User: How can a small protein cover a site where greasy helical side chains lie among charged ones, next to largely polar strands? The target is ribosome-binding factor A from a Marinimicrobia bacterium, and the binder is a 63-residue minibinder.

Target: MMKTYSRAKRVSDELQRVLSNVIVTDDPYRLGKVVTISKVECSPDLRQAKVFVSVYDKNPKERRKVIRKLRDKSGNIRYELGRRIRLKNTPKLLFFEDDTQAYMEKIERIFQKIKYSNEESGTGE

Starting binder: PSPEAIRAAKELFKKLRDRYSRMLQSGDATAADYEFVQRQVRGLFAYLETGDEDALYALIREQ

Predicted complex (target, then binder):
């Protein structure tokens, strides 16, 4: 870490912006669902990027279909990405689901544990 | 973590959960709307893991 911001972090932030444009704007791959690019984690050597995608549908089968479609189109997406960024080599894209509902369920469980703790301590909160 | 921070975190979570549910029901929410809610939910979860109250209040200020 020679600087406050690593090169990989700066590239990751740029990739997030460009991939949002490539994938989300006008739905060019016909995903049929609202999606966002939640996070991009580029490897330190810039050869791979993990792309975390939120799919907004209640049905997990529908969410998995979208992730599978992105994986199937990853070469096409990578090609479009390469035309828009100024890197010597365009990173390989690895798509993963980022499940907002699962995070909410985890948070809810944590708060349940805190509530039981407080109630067992009595009224002297 | 302080009792005040936990109450603030619970209030933030309730707002985010209610907003997310309405967004899914209406179908009118944009990608930017979802990105905001998701970032907030992920940040709140991170606070609950770390106890970093400054991070929590930064999320709240973004409201």
């Amino acid at each position: 870490m020679m600087k406050t911001y690593s090169r990989a972090k700066r590239v990751s932030d740029e990739l997030q912006r460009v991939l949002s444009n490539v994938i989300v704007t006008d739905d060019p791959y016909r995903l049929g669902k609202v999606v966002t690019i939640s996070k991009v984690e580029c490897s330190p050597d810039l050869r791979q990027a993990k792309v975390f995608v939120s799919v907004y549908d209640k049905n997990p089968k529908e969410r998995r279909k979208v992730i599978r479609k992105l994986r199937d189109k990853s070469g096409n997406i990578r090609y479009e990405l390469g035309r828009r960024i100024r890197l010597k080599n365009t990173p390989k894209l690895l798509f993963f689901e980022d499940d907002t509902q699962a995070y909410m369920e985890k948070i809810e469980r944590i708060f349940q544990k805190i509530k039981y703790s407080n109630e067992e301590s009595g009224t002297g909160e | 973590p302080s009792p005040e921070a936990i109450r603030a975190a619970k209030e933030l979570f309730k707002k985010l959960r209610d907003r997310y549910s309405r967004m899914l029901q209406s179908g009118d929410a944009t990608a930017a709307d979802y990105e905001f809610v998701q970032r907030q939910v992920r940040g709140l979860f991170a606070y609950l893991e770390t106890g970093d109250e400054d991070a929590l209040y930064a999320l709240i200020r973004e409201q």

Expert: It has to bury nonpolar surface while compensating any polar group that loses water. Initially, its two helices meet target residues including M104, I107 and F111, and binder R17 forms a salt bridge with target E108. All structures and outcomes here are computed predictions, not assay measurements. Each candidate is made from and compared with the template, the best design so far.

User: Tell me what the binder mutation K10→R does to predicted affinity.

Expert: It leaves it about unchanged, so the template stays. In helix 1, either side chain rests against target F111. Arginine adds a hydrogen bond to that residue's backbone, without evident benefit.

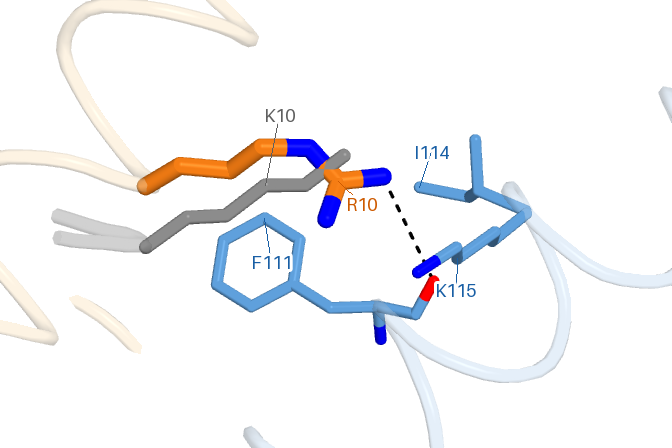
K10→R beside target F111, I114 and K115, with the old side chain gray, the new one orange and target residues blue. These views use one predicted model apiece and draw its polar contacts as dashes; some don't hold up in repeat predictions, and the text doesn't count them.

User: How does modelled binding shift, if at all, with F13→W?

Expert: It hardly shifts, and F13 stays. Both rings reach from helix 1 to target M104, I107, E108 and F111, and tryptophan also hydrogen-bonds to E108. Phenylalanine may already cover this patch adequately.

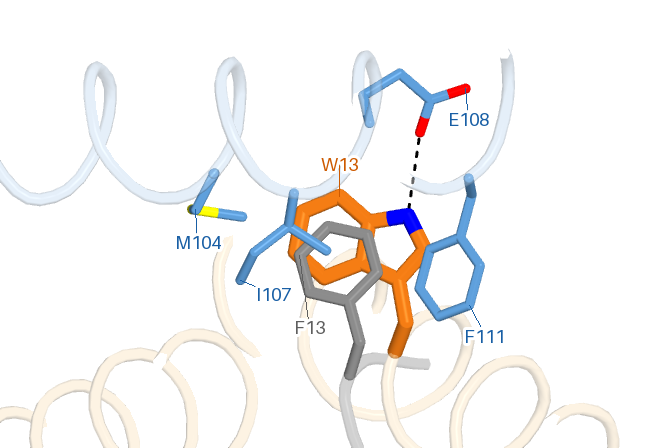
F13→W with target M104, I107, E108 and F111.

User: Is the predicted effect of E35→N/V37→T positive, negative or null?

Expert: Essentially null, and neither helix 2 mutation is kept. Position 35 trades contact with target T36 for a graze of F52, while position 37 loses its faint touch on target M104. The binder repositions, bringing its A31 to target E41 and F52, with no net advantage.

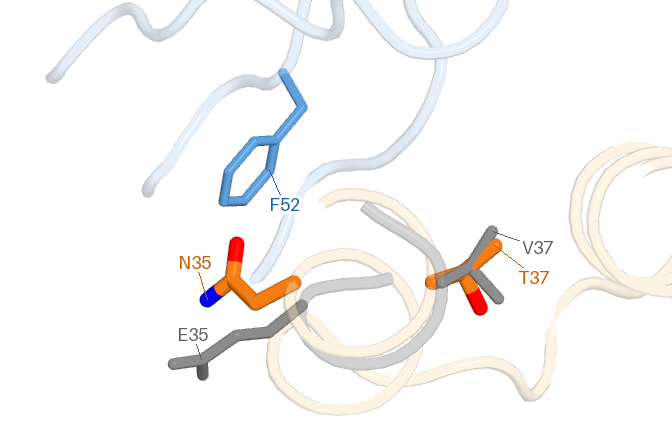
E35→N/V37→T near target F52, with the old binder overlaid on the new pose.

User: Is predicted binding lower or higher after E35→L?

Expert: Much higher, and this candidate becomes the template. Where glutamate lay against target T36, leucine meets target F52. The pose changes too: binder Y20 reaches target D98, binder L24 meets target S38, and the backbone of binder A29 hydrogen-bonds to target K39. A nonpolar side chain probably suits the F52 ring better than glutamate or asparagine does.

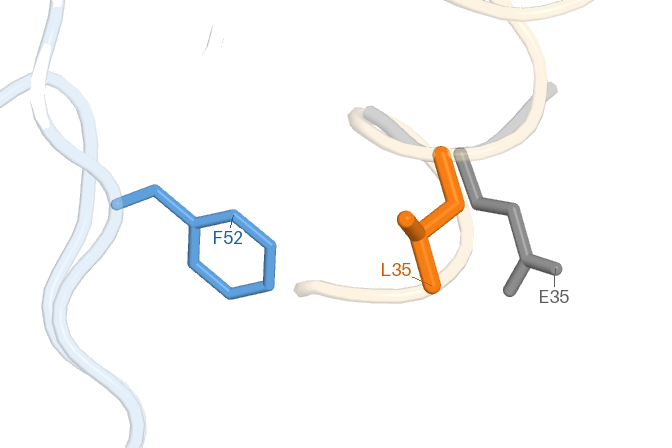
E35→L near target F52, with the old binder overlaid on the new pose.

User: Is binding expected to be lost with V41→I?

Expert: No, it's preserved at about the same level, and valine stays. From helix 2, valine already touches target T100, Y103 and M104. Isoleucine's extra carbon also reaches I107, apparently adding little.

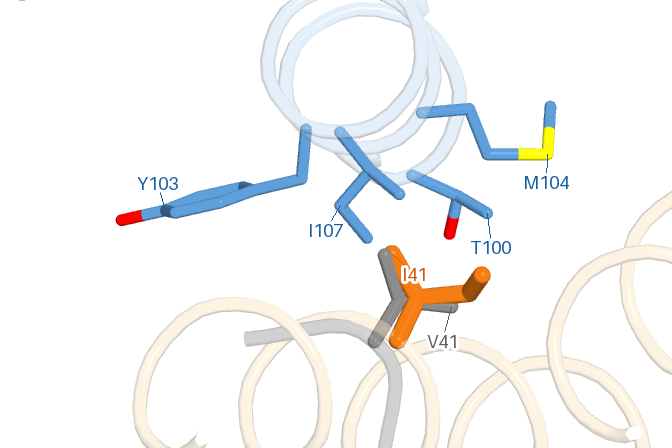
V41→I with target T100, Y103, M104 and I107.

User: Say S21→A/T50→D goes into the binder. Predicted gain, loss or no real change?

Expert: No real change, so neither is adopted. Position 21 in helix 1 and position 50 in helix 2 have no lasting contact with the target before or after. A hydrogen bond appears between the backbone of binder G27 and target K9, to no clear effect.

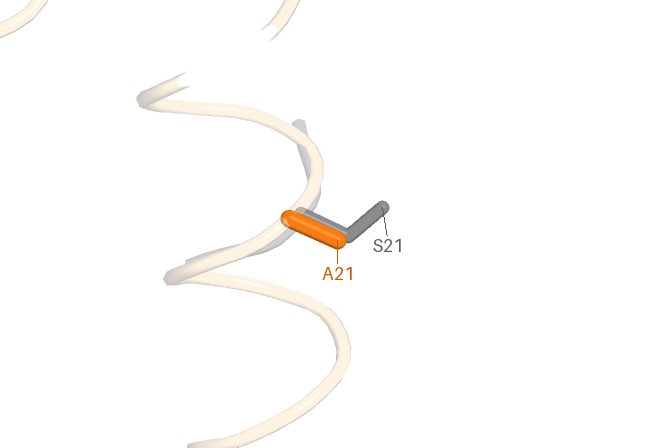
S21→A, with no target residue near enough to draw.

User: What does L48→E do to computed affinity?

Expert: It lowers it sharply, and the template keeps leucine. This helix 2 residue nestles against target I107, I110 and F111, whereas glutamate retains only I110. The binder also moves, separating its Y20 from target D98 and its L24 from target S38. The likely cost is placing a charge on a nonpolar patch.

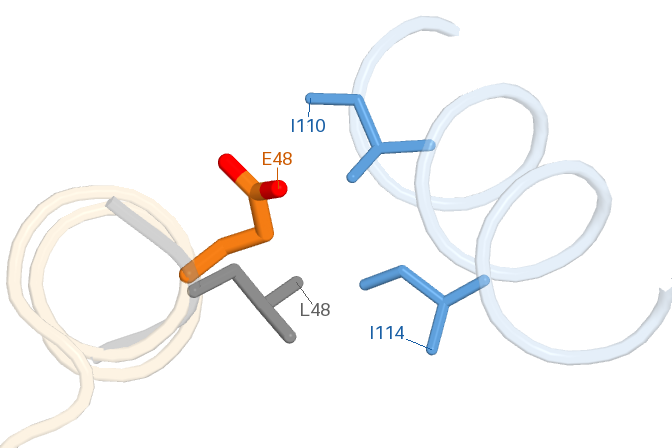
L48→E near target I110 and I114, with the old binder overlaid on the new pose.

User: Can you tell me whether predicted binding shifts with Q38→T/F45→Y?

Expert: It shifts far downward, and both helix 2 mutations are dropped. Binder Q38 hydrogen-bonds to target D99 and the backbone of E97, while the shorter threonine bonds to T100 instead. Tyrosine keeps phenylalanine's contacts with target Y103, K106, I107 and I110. Elsewhere, binder L35 leaves target F52. Losing the glutamine's bonds may matter, but the two mutations' effects can't be separated.

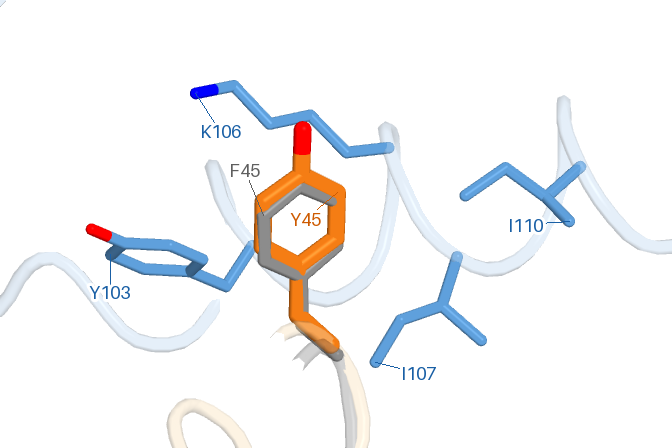
F45→Y with target Y103, K106, I107 and I110.

User: Is the effect of L35→F on modelled affinity positive, negative or null?

Expert: Null, near enough, so L35 remains. Phenylalanine keeps the contact with target F52 and extends to K50 and F96. It seems that nonpolar contact with F52 is what counts, and leucine supplies enough.

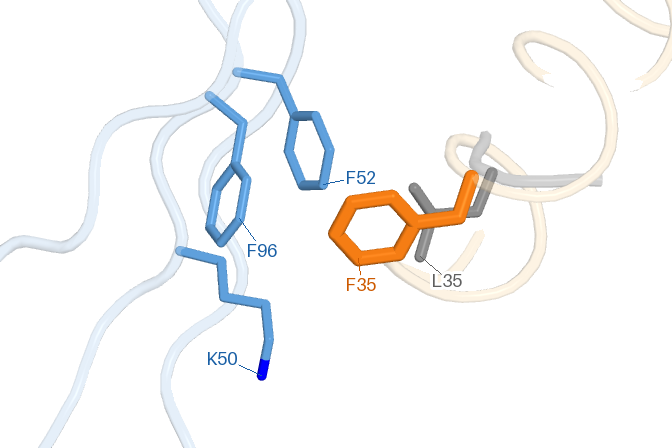
L35→F with target K50, F52 and F96.

User: After V37→H, is binding predicted to be lower or higher?

Expert: Lower, so valine stays. Either residue only brushes target T100, so their own contacts don't explain the decline. Binder V41 does lose touch with target M104, which could mean that the bulkier histidine disturbs nearby packing.

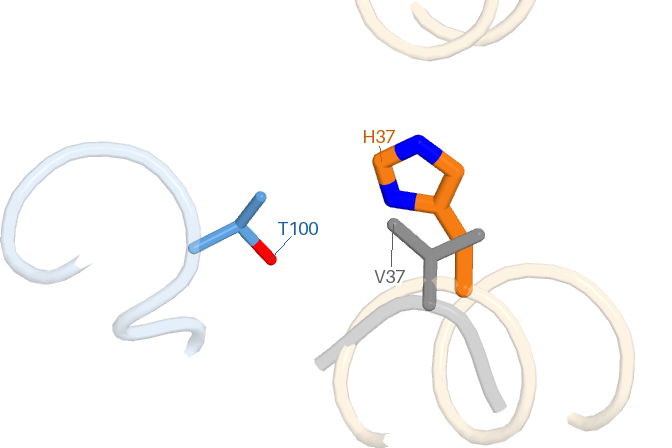
V37→H near target T100.

User: Is computed binding lost with L48→D?

Expert: Yes, it declines steeply, and the template is unchanged. This candidate can't be placed reliably on the target, so its contacts are unknown. As with glutamate, a carboxylate is presumably a poor substitute for leucine against target I107, I110 and F111.

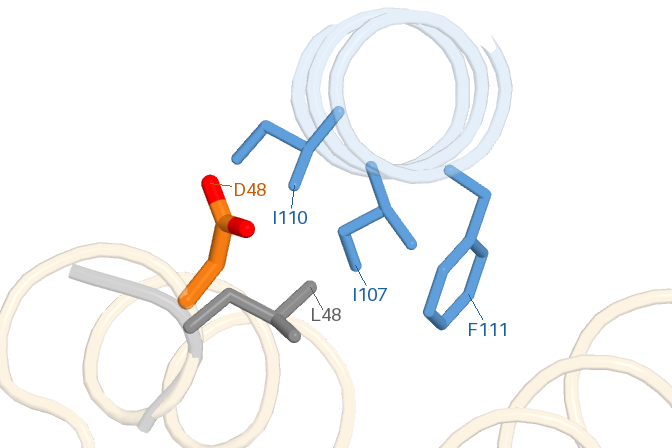
L48→D overlaid on the earlier design's pose, with target I107, I110 and F111.

User: Suppose the binder carries K10→R/F45→H. Gain, loss or no real change in predicted binding?

Expert: A gain, and both mutations join L35 in the new template. R10 lies against target F111 as lysine did. H45 keeps target Y103, K106 and I107 but gives up I110. A smaller, more polar ring might suit that partly polar neighborhood, though the contacts offer no clear explanation. K10→R alone is neutral in the starting binder, but that pose differs, so the credit belongs to the pair.

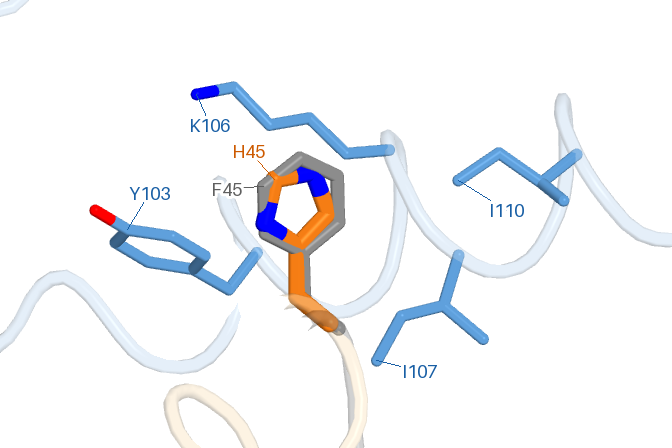
F45→H with target Y103, K106, I107 and I110.

User: Tell me what H45→G does to expected affinity.

Expert: It lowers it, so histidine stays. Glycine abandons target Y103 and K106 and scarcely reaches I107. New contacts elsewhere, including a salt bridge from binder E49 to target K106, don't compensate. The missing ring probably leaves a gap, and glycine may also loosen the helix.

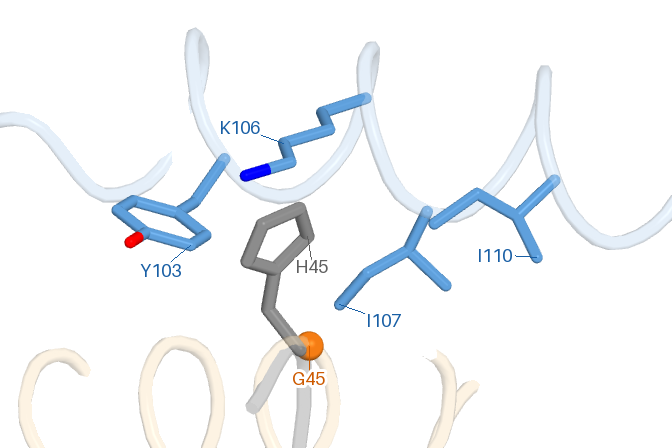
H45→G with target Y103, K106, I107 and I110.

User: Which way, if any, does modelled binding move with Y34→L?

Expert: It doesn't move appreciably, and Y34 is retained. This helix 2 tyrosine leans on target S38 and K39 and hydrogen-bonds to the S38 backbone. Leucine instead meets target F52 and D98, apparently an even trade.

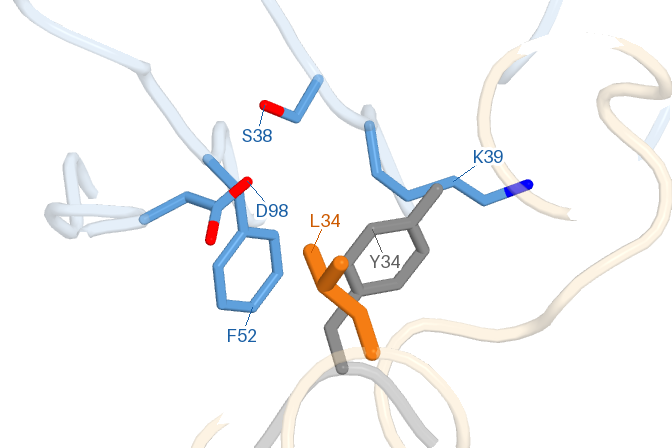
Y34→L with target S38, K39, F52 and D98.

User: Is L24→R positive, negative or null for predicted affinity?

Expert: Positive, and R24 enters the template. In helix 1, leucine simply rests on target S38. Arginine keeps that contact and adds hydrogen bonds to target T36 and S54. Its long reach and polar tip plausibly suit these hydroxyl-bearing strand residues.

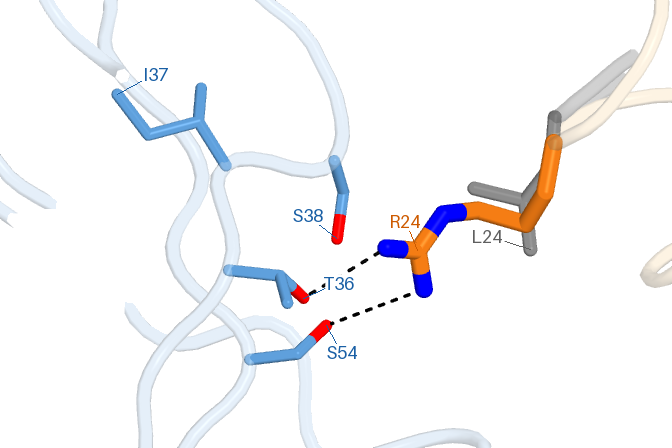
L24→R with target T36, I37, S38 and S54.

User: Is computed binding lower or higher after Y20→L?

Expert: Much lower, so tyrosine stays. From helix 1, Y20 contacts target D98, T100 and M104 and hydrogen-bonds to D98. Leucine keeps only M104. Binder R24 also loses target T36 and S38, and binder A31 loses its backbone bond to target E41, suggesting that tyrosine helps hold the neighboring interface in place.

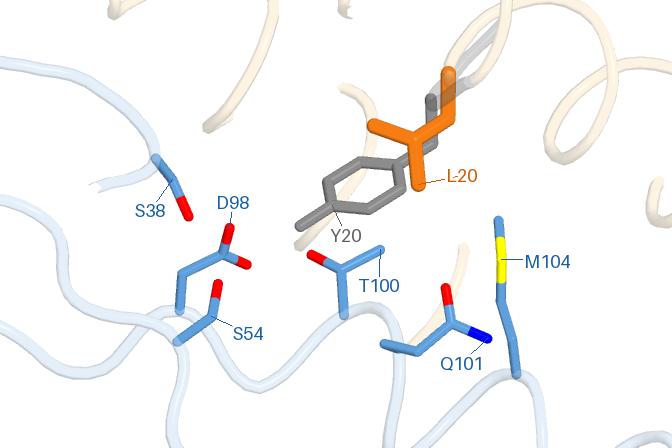
Y20→L with target S38, S54, D98, T100, Q101 and M104.

User: Which design comes out best overall?

Expert: The one carrying K10→R/L24→R/E35→L/F45→H. It is predicted to bind far better than the start, and its interface is modelled with confidence.

Final binder: PSPEAIRAARELFKKLRDRYSRMRQSGDATAADYLFVQRQVRGLHAYLETGDEDALYALIREQ

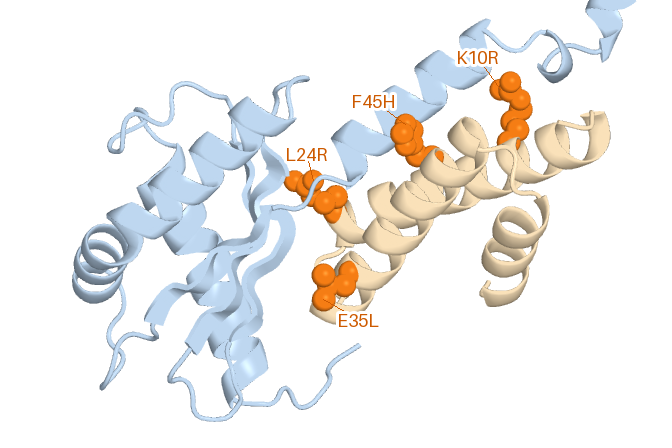
The final complex, with the target pale blue, the binder pale orange and the side chains changed by K10→R/L24→R/E35→L/F45→H as orange spheres.

User: What does this target want from a binder?

Expert: The predictions favor nonpolar cover for the target's helical patch around M104, I107, I110 and F111, supplied by binder F13, V41, L44 and L48. Alongside it, binder position 45 does better with a ring than with glycine, and histidine is favored there together with R10. Binder R17 and R42 form salt bridges with target E108 and D99, though neither is varied here.

Toward the strands, the predictions favor leucine or phenylalanine at binder position 35 against target F52, and arginine at position 24 to bond with target T36 and S54. Binder Y20 offers both a ring and a hydrogen bond at target D98, while binder Q38's bonds to target E97 and D99 may also be worth preserving.

They argue against acidic residues at binder position 48, leucine at 20, glycine at 45, histidine at 37 and the Q38→T/F45→Y pair. Extra bulk at 13, 35 or 41 adds contacts without improving predicted binding, so matching each patch's chemistry appears to matter more than touching more of the target.